Designing a minibinder for a bacterial DUF5615 protein

The starting design is an 88-residue minibinder that lays its first strand alongside a strand of its target, a bacterial DUF5615 domain-containing protein, and rests its loops against a nearby helix. All structures and binding effects here come from computation, not measurement.

Target sequence: MKLLFDENLSPKLPLLLVSHFPDSTHVRDCSLKGFPDQRVWEYARINGFIIVSKDSDFYQRSLLYGQPPKFIWLRIGNCTTYHLISLILKHKQAIKRFSDNSTESVLVIT

Starting binder: SVTTVPGLGDKNVGGRIVPFKDPLKVAYLDKKNNLWFYDIKTGKKTLIATSDEVSPEAKSPENLRAAADNELLYRTKDGKFRIYRFAQ

The predicted pose of the binder on its target:
Amino acid sequence: MKLLFDENLSPKLPLLLVSHFPDSTHVRDCSLKGFPDQRVWEYARINGFIIVSKDSDFYQRSLLYGQPPKFIWLRIGNCTTYHLISLILKHKQAIKRFSDNSTESVLVIT
Amino acid sequence: SVTTVPGLGDKNVGGRIVPFKDPLKVAYLDKKNNLWFYDIKTGKKTLIATSDEVSPEAKSPENLRAAADNELLYRTKDGKFRIYRFAQ
Repeated sequence: MKLLFDENLSPKLPLLLVSHFPDSTHVRDCSLKGFPDQRVWEYARINGFIIVSKDSDFYQRSLLYGQPPKFIWLRIGNCTTYHLISLILKHKQAIKRFSDNSTESVLVIT
Repeated sequence: SVTTVPGLGDKNVGGRIVPFKDPLKVAYLDKKNNLWFYDIKTGKKTLIATSDEVSPEAKSPENLRAAADNELLYRTKDGKFRIYRFAQ
């Protein structure tokens, strides 16, 4: 399963998570920095990424258009990147089940 | 905690979806421009306003948005704003 971290999350996340999510990337690393959410959405759909973001726009798009792509919505306050890594790893098995599920479009993490 | 949400692709959604603080509650415009409140957990839909009442410009975020945790702000055809309030 491949994660795409949006602009508002640390660009270090793919490297810091590489042992668990080796094919994941950040919008900076695929030339999407500063692009509209529609371009990020389409890139994720075509390339088989799950979008990870705090942004409610991706939630709205996911409900409207369905998967692909799947969306992990982080409904969390401000936190350190290491707290976010801990949270993602805490829920790794839920993320895997979500990735393998054929009907669910959004995983909400709080 | 974690929660999963299905898509709304089969609910006749026409465009704009407005989420609230509770991710299992949304408002949306259907394909005929009627405005609905939908509780994803219970499956209950409530008609907020018909297409005859809703502004044709309701797809714009300024004309259809969450105003509070349990309140939807929407614009009517006469150019006025109304609030739909639901139980938390």

Binder S1, T3 and V5 form backbone hydrogen bonds along the target strand from T110 to S105. In the following loop, the backbone of binder G7 bonds to target S105. Binder L8, V13 and I17 cover target L63 and L64 on the helix, while binder P19 and P23 sit by target Y59. Each variant is compared with the parent, the best design so far, and replacements always refer to the binder.

Should I prioritize G7R when choosing which binders to make?

Result: Yes, predicted binding rises sharply. Glycine's backbone bond to target S105 gives way to an arginine that hydrogen-bonds to the backbone of target L64 and lies against Y65 and G66. Reaching the end of this helix appears to outweigh the loss of a bond between binder T4 and target E104. This variant becomes the parent.

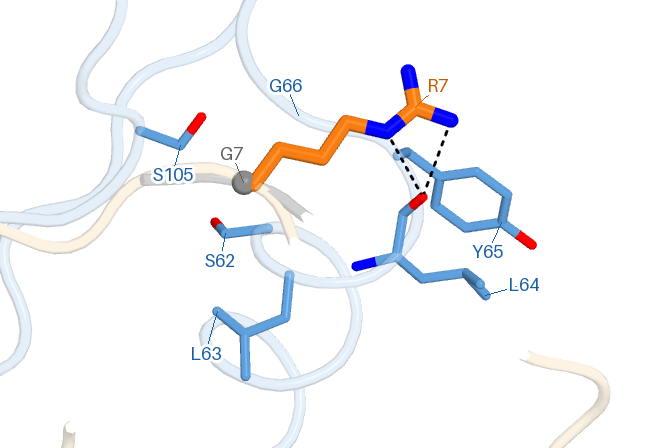
G7R near target L64, Y65 and G66, with the old side chain in gray, the new one in orange and target residues in blue. Each close-up shows one of several predicted models, with close polar atoms joined by dashes; the text counts only contacts that most of the models share.

Does T4A/P6T/P19A make this binder stickier to the target?

Result: No, it is predicted to be less sticky. Binder positions 4 and 6 still touch target E104, and T6 adds target T103. However, A19 loses proline's contact with target W73, and binder V5 loses contacts with target Y59 and E104. These losses may explain the decline, though no single replacement can be blamed.

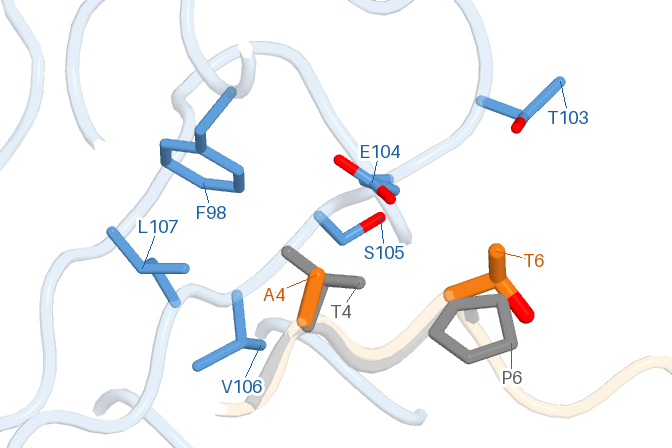
P6T and T4A beside target T103, E104 and S105.

How does binding shift, if at all, with R7P?

Result: Predicted binding shifts far downward. Proline touches target G66 but gives up arginine's contacts with target L64 and Y65. Its short, rigid ring probably suits this loop poorly, and the restored bond from binder T4 to target E104 does not compensate.

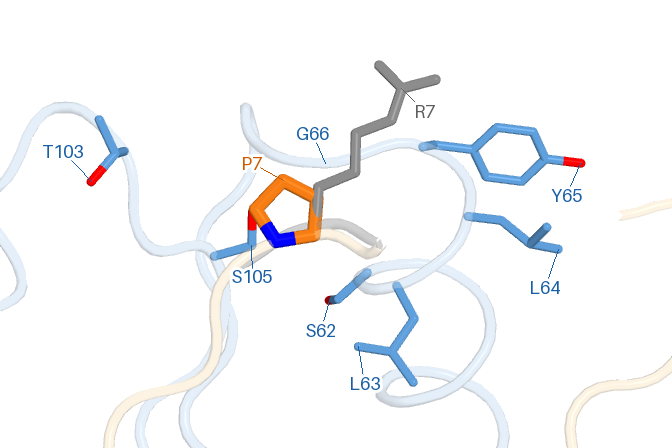
R7P beside target L64, Y65 and G66.

If R7A/L8R/P23L were adopted, would it be worth keeping?

Result: No, modelled binding declines steeply. The binder settles differently: A7 meets target S62, R8 takes over the bond to the target L64 backbone, and L23 touches target Y59 and W73 without proline's backbone bond. Binder V5 loses its pairing with target S105, and binder V13 leaves target L64. The new contacts seem a poor trade for the old arrangement.

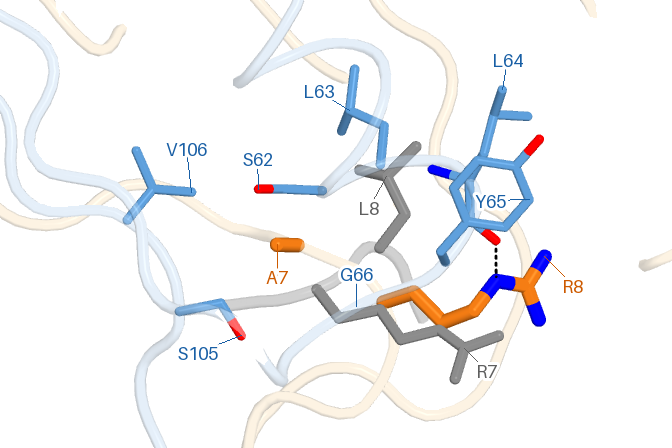
R7A and L8R along target S62 through G66.

Should I prioritize S1G/R7Y/K59R?

Result: No, predicted binding falls sharply. In the parent, S1 bonds to target T110, R7 reaches the target helix, and binder K59 has no steady contact. The variant cannot be placed reliably on the target, so there are no new contacts to interpret.

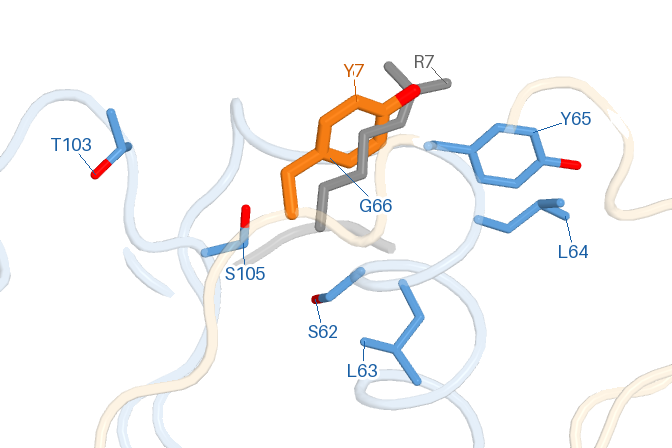
R7Y with target L64, Y65 and G66.

Does T4A/R7K/Y84W make the binder stickier?

Result: Yes, it is predicted to be stickier. A4 still rests on target E104, K7 keeps only arginine's contact with target G66, and W84 has no steady contact with the target. Elsewhere, binder I17 gains packing and a backbone bond with target Q60, while binder V5 loses a bond to target E104. The Q60 contacts may help, but the credit cannot be assigned to one replacement. All three carry forward in the new parent.

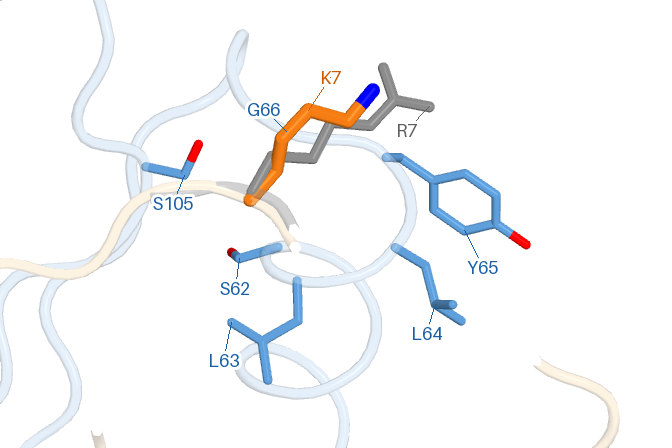
R7K beside target L64, Y65 and G66.

Can you tell me how binding shifts with K7R/I17V/P19A?

Result: It shifts far downward in the prediction. Arginine regains target Y65, but V17 loses target Q60, A19 loses target W73, and binder I40 leaves target L63. Since arginine serves well in the earlier parent, the two smaller side chains are the likelier cause.

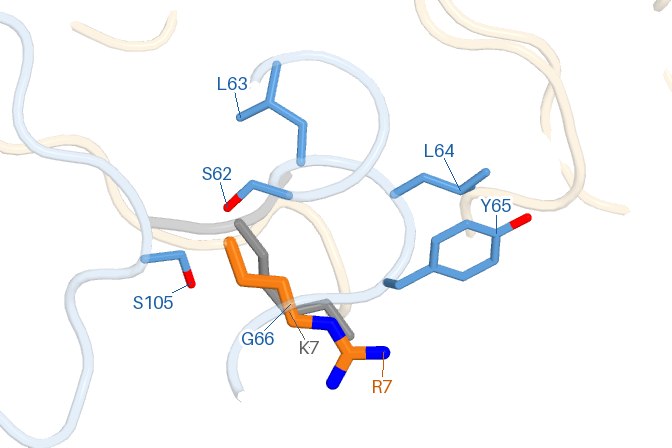
K7R near target L63, Y65 and G66.

If K7V were adopted, would it be worth keeping?

Result: No, predicted binding declines greatly. Valine touches target G66 just as lysine does, so the contacts do not explain the drop. Together with the glycine and proline results, it suggests that length, positive charge or both matter here.

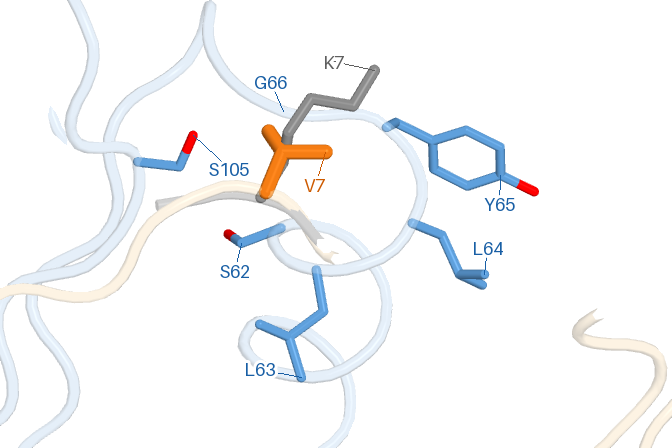
K7V beside target Y65 and G66.

Should A4T/K7V/R16M be a priority?

Result: No, expected binding falls a long way. T4 regains its bond to target E104, V7 leaves target G66 and only grazes T103 and S105, and position 16 stays at the fringe of target Q60. The loss is consistent with that of K7V alone, and the added hydrogen bond does not rescue it.

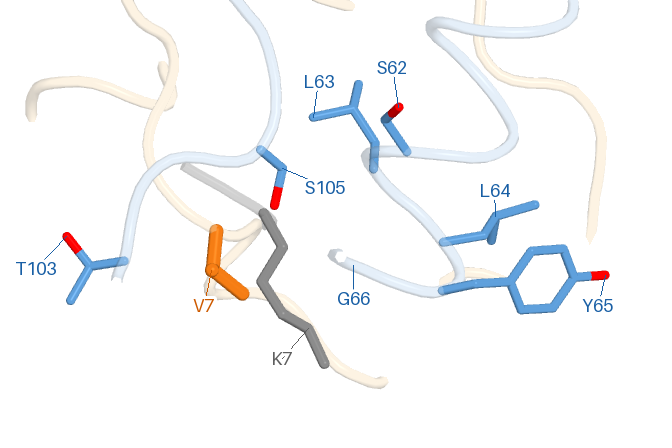
K7V with target G66, T103 and S105.

Does S1E/R16P/I17F make the binder stickier?

Result: No, it is modelled as far less sticky. E1 keeps backbone pairing with target T110 but lacks serine's side-chain bond, and binder I40 loses target L63. P16 still only brushes target Q60, while F17 keeps isoleucine's partners. Proline's rigidity or phenylalanine's bulk could strain the loop, but their effects are not separated.

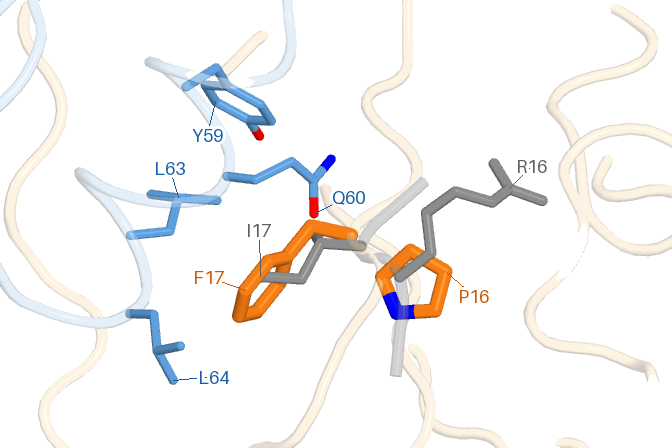
I17F and R16P near target Q60, L63 and L64.

How does binding shift, if at all, with V13A?

Result: Predicted binding shifts downward. Valine rests against target L64, which alanine hardly reaches. Removing two methyl groups probably leaves that hydrophobic leucine less well covered.

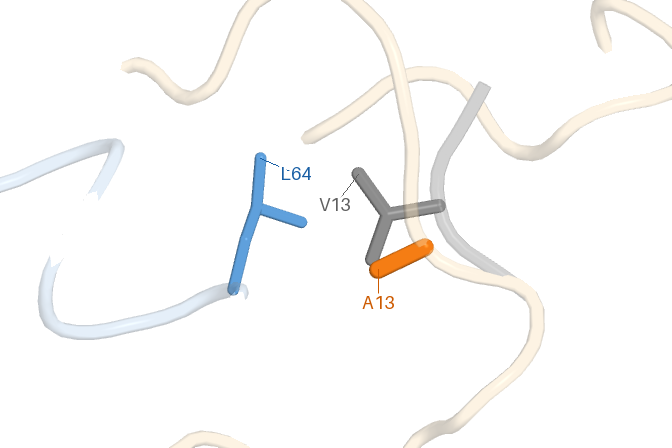
V13A beside target L64.

Would I17V be worth keeping for binding purposes?

Result: No, computed binding declines steeply. Isoleucine spans target Q60, L63 and L64 and bonds to Q60 through its backbone, whereas valine retains only L64. Valine is just one carbon smaller, which suggests that even a conservative replacement can undo a close fit.

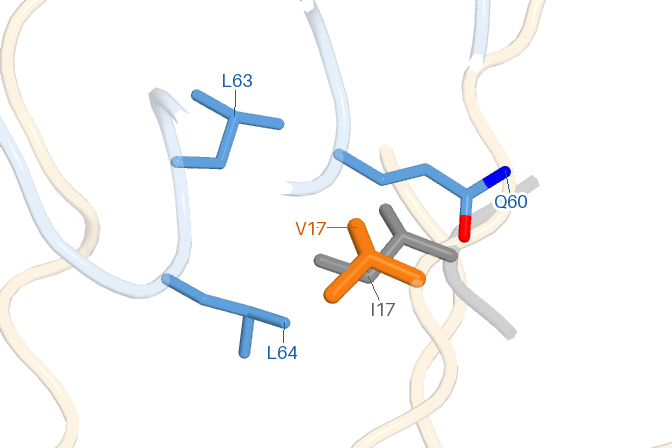
I17V against target Q60, L63 and L64.

Should I put V5F high on the list to make?

Result: No, predicted binding falls sharply. Phenylalanine preserves the backbone pairing with target S105 and V106 and adds packing against target Y59, L63, V106 and V108. These contacts do not explain the loss. The large ring may crowd the space between the target's strand and helix, so that more contact makes a poorer fit.

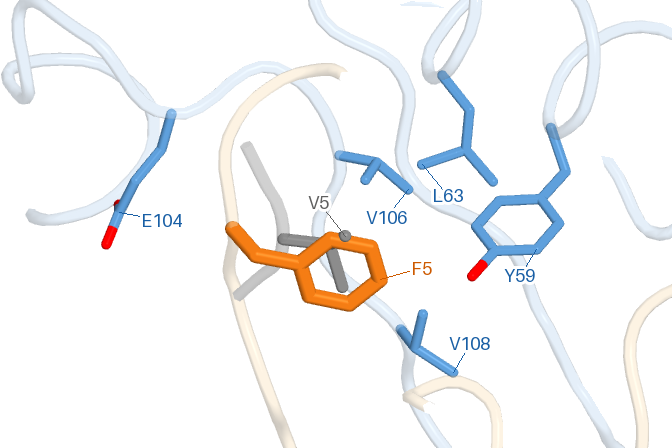
V5F among target Y59, L63, V106 and V108.

Does P23A make the binder stickier to the target?

Result: No, it is predicted to be much less sticky. Alanine keeps both the backbone bond to target Y59 and the contact with target V108, so no lost partner accounts for this. Proline restricts the backbone and may hold the loop in a shape ready to meet the target.

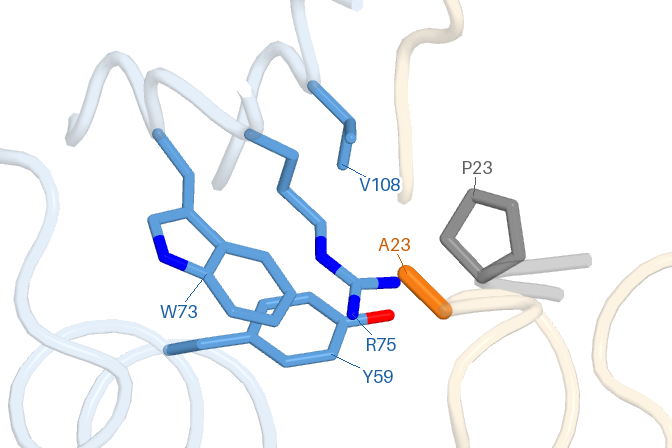
P23A near target Y59, W73 and V108.

Can you tell me how binding shifts with P19A alone?

Result: Modelled binding shifts far downward. Proline lies against target Y59 and W73, while alanine keeps only Y59, and binder I17 loses its backbone bond to target Q60. Proline rings often pack well against aromatic rings, and this one may also steady the neighboring backbone.

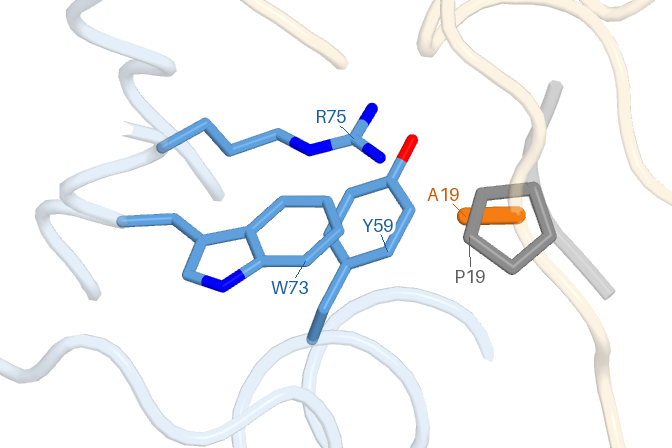
P19A beside target Y59 and W73.

If S1G/A4T/K7Y were adopted, would it be worth keeping?

Result: No, predicted binding declines greatly. Y7 extends from target G66 onto L63 and Y65, and T4 bonds to target E104. However, G1 lacks serine's side-chain bond to target T110, and target L63 loses both its backbone bond with binder L8 and its contact with binder I40. The tyrosine may displace the loop, though it is not tested alone.

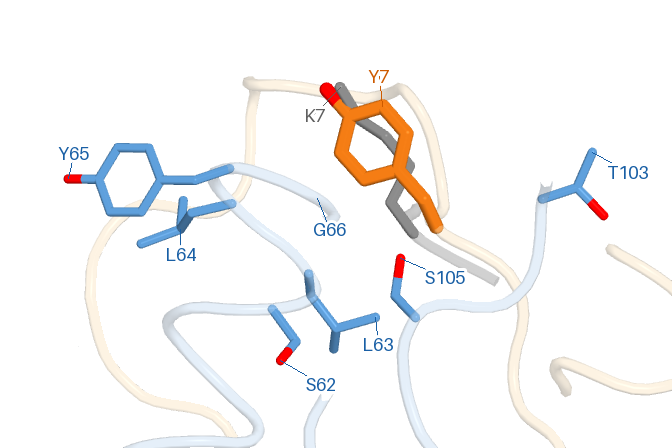
K7Y near target L63, Y65 and G66.

Should I prioritize P6N/F20I/I40L?

Result: No, expected binding falls. Where P6 only skims the surface, N6 bonds to target T103 and the E104 backbone, and L40 preserves the contact with target L63. But I20 loses the backbone bond to target R75, binder P19 leaves target Y59 and W73, and binder I17 stops packing against target Q60. The loosened loop plausibly costs more than the new bonds return.

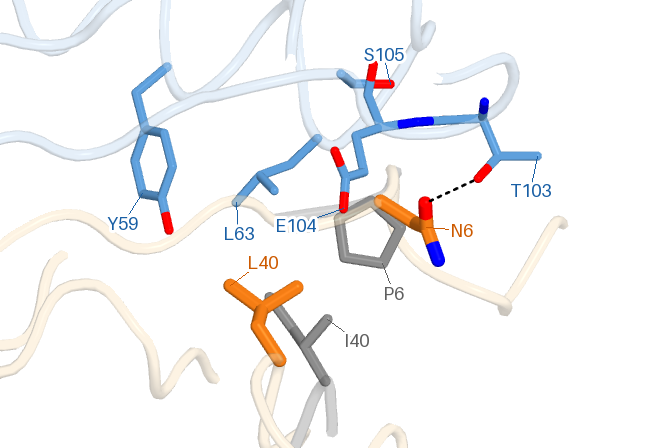
P6N and I40L with target L63, T103 and E104.

Does K7A/V13A/P19A make the binder stickier?

Result: No, it is computed to be far less sticky. A7 and A13 retain only glancing contact where the parent meets target G66 and L64, and binder I40 loses target L63. A19 still reaches target Y59 and W73 here. The outcome fits the separate losses with V13A and P19A, and removing the lysine may add to them.

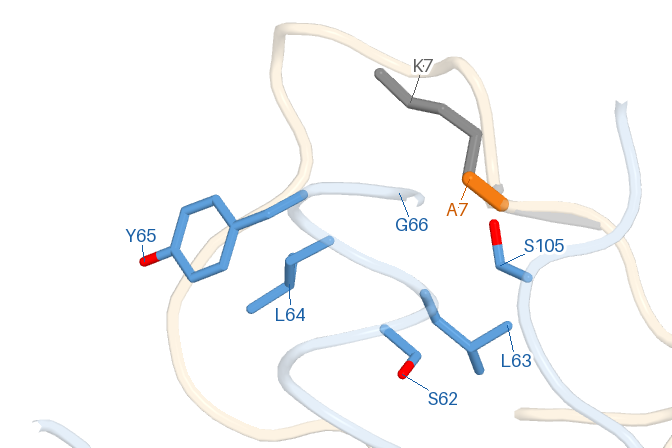
K7A near target S62, L63, G66 and S105.

How does binding shift, if at all, with P19E?

Result: Predicted binding shifts far downward. No dependable arrangement of the complex emerges, so glutamate's contacts are unknown. A flexible, charged side chain is probably a poor substitute for proline against the rings of target Y59 and W73.

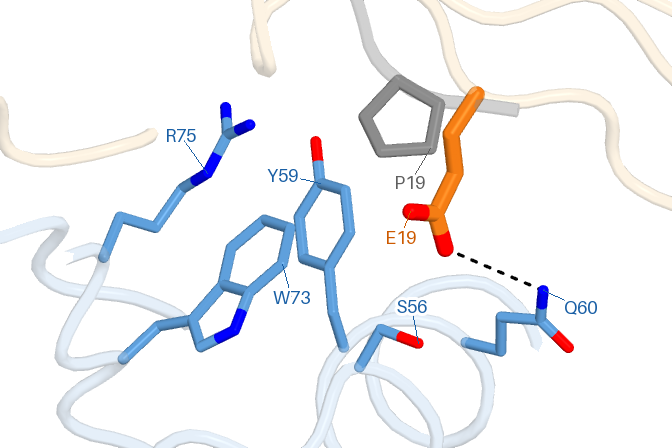
P19E with target Y59, W73 and R75.

The best design overall is the T4A/R7K/Y84W variant, which differs from the start by T4A/G7K/Y84W. It is predicted to bind far better than the starting design, and its interface is modelled with confidence.

Final binder: SVTAVPKLGDKNVGGRIVPFKDPLKVAYLDKKNNLWFYDIKTGKKTLIATSDEVSPEAKSPENLRAAADNELLYRTKDGKFRIWRFAQ

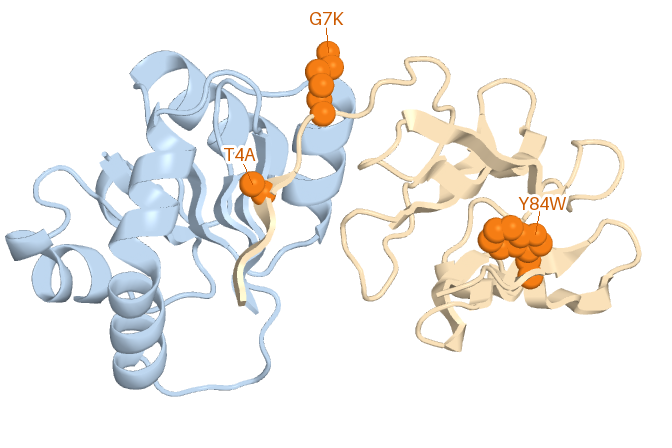
The final complex, with the target in pale blue, the binder in pale orange and the T4A/G7K/Y84W side chains as orange spheres.

For this target, the predictions favor a binder strand that pairs with target S105 through T110, using the backbone at binder positions 1, 3 and 5. At position 5, compact valine is strongly preferred to phenylalanine. At binder position 7, beside target G66, they favor a long, positively charged lysine or arginine over glycine, proline or valine. Alanine and tyrosine there appear only in combinations, all of which fare poorly.

Along the target helix, the predictions favor hydrophobic cover for L63 and L64, supplied by binder L8, V13, I17 and I40, with the direct evidence coming from V13 and especially I17. They also favor proline at binder position 19, against target Y59 and W73, and at position 23, by target Y59 and V108. The changes to avoid are shrinking binder residues 13 or 17, replacing either of those prolines, and adding bulk or hydrogen bonds at the expense of the loops' existing fit.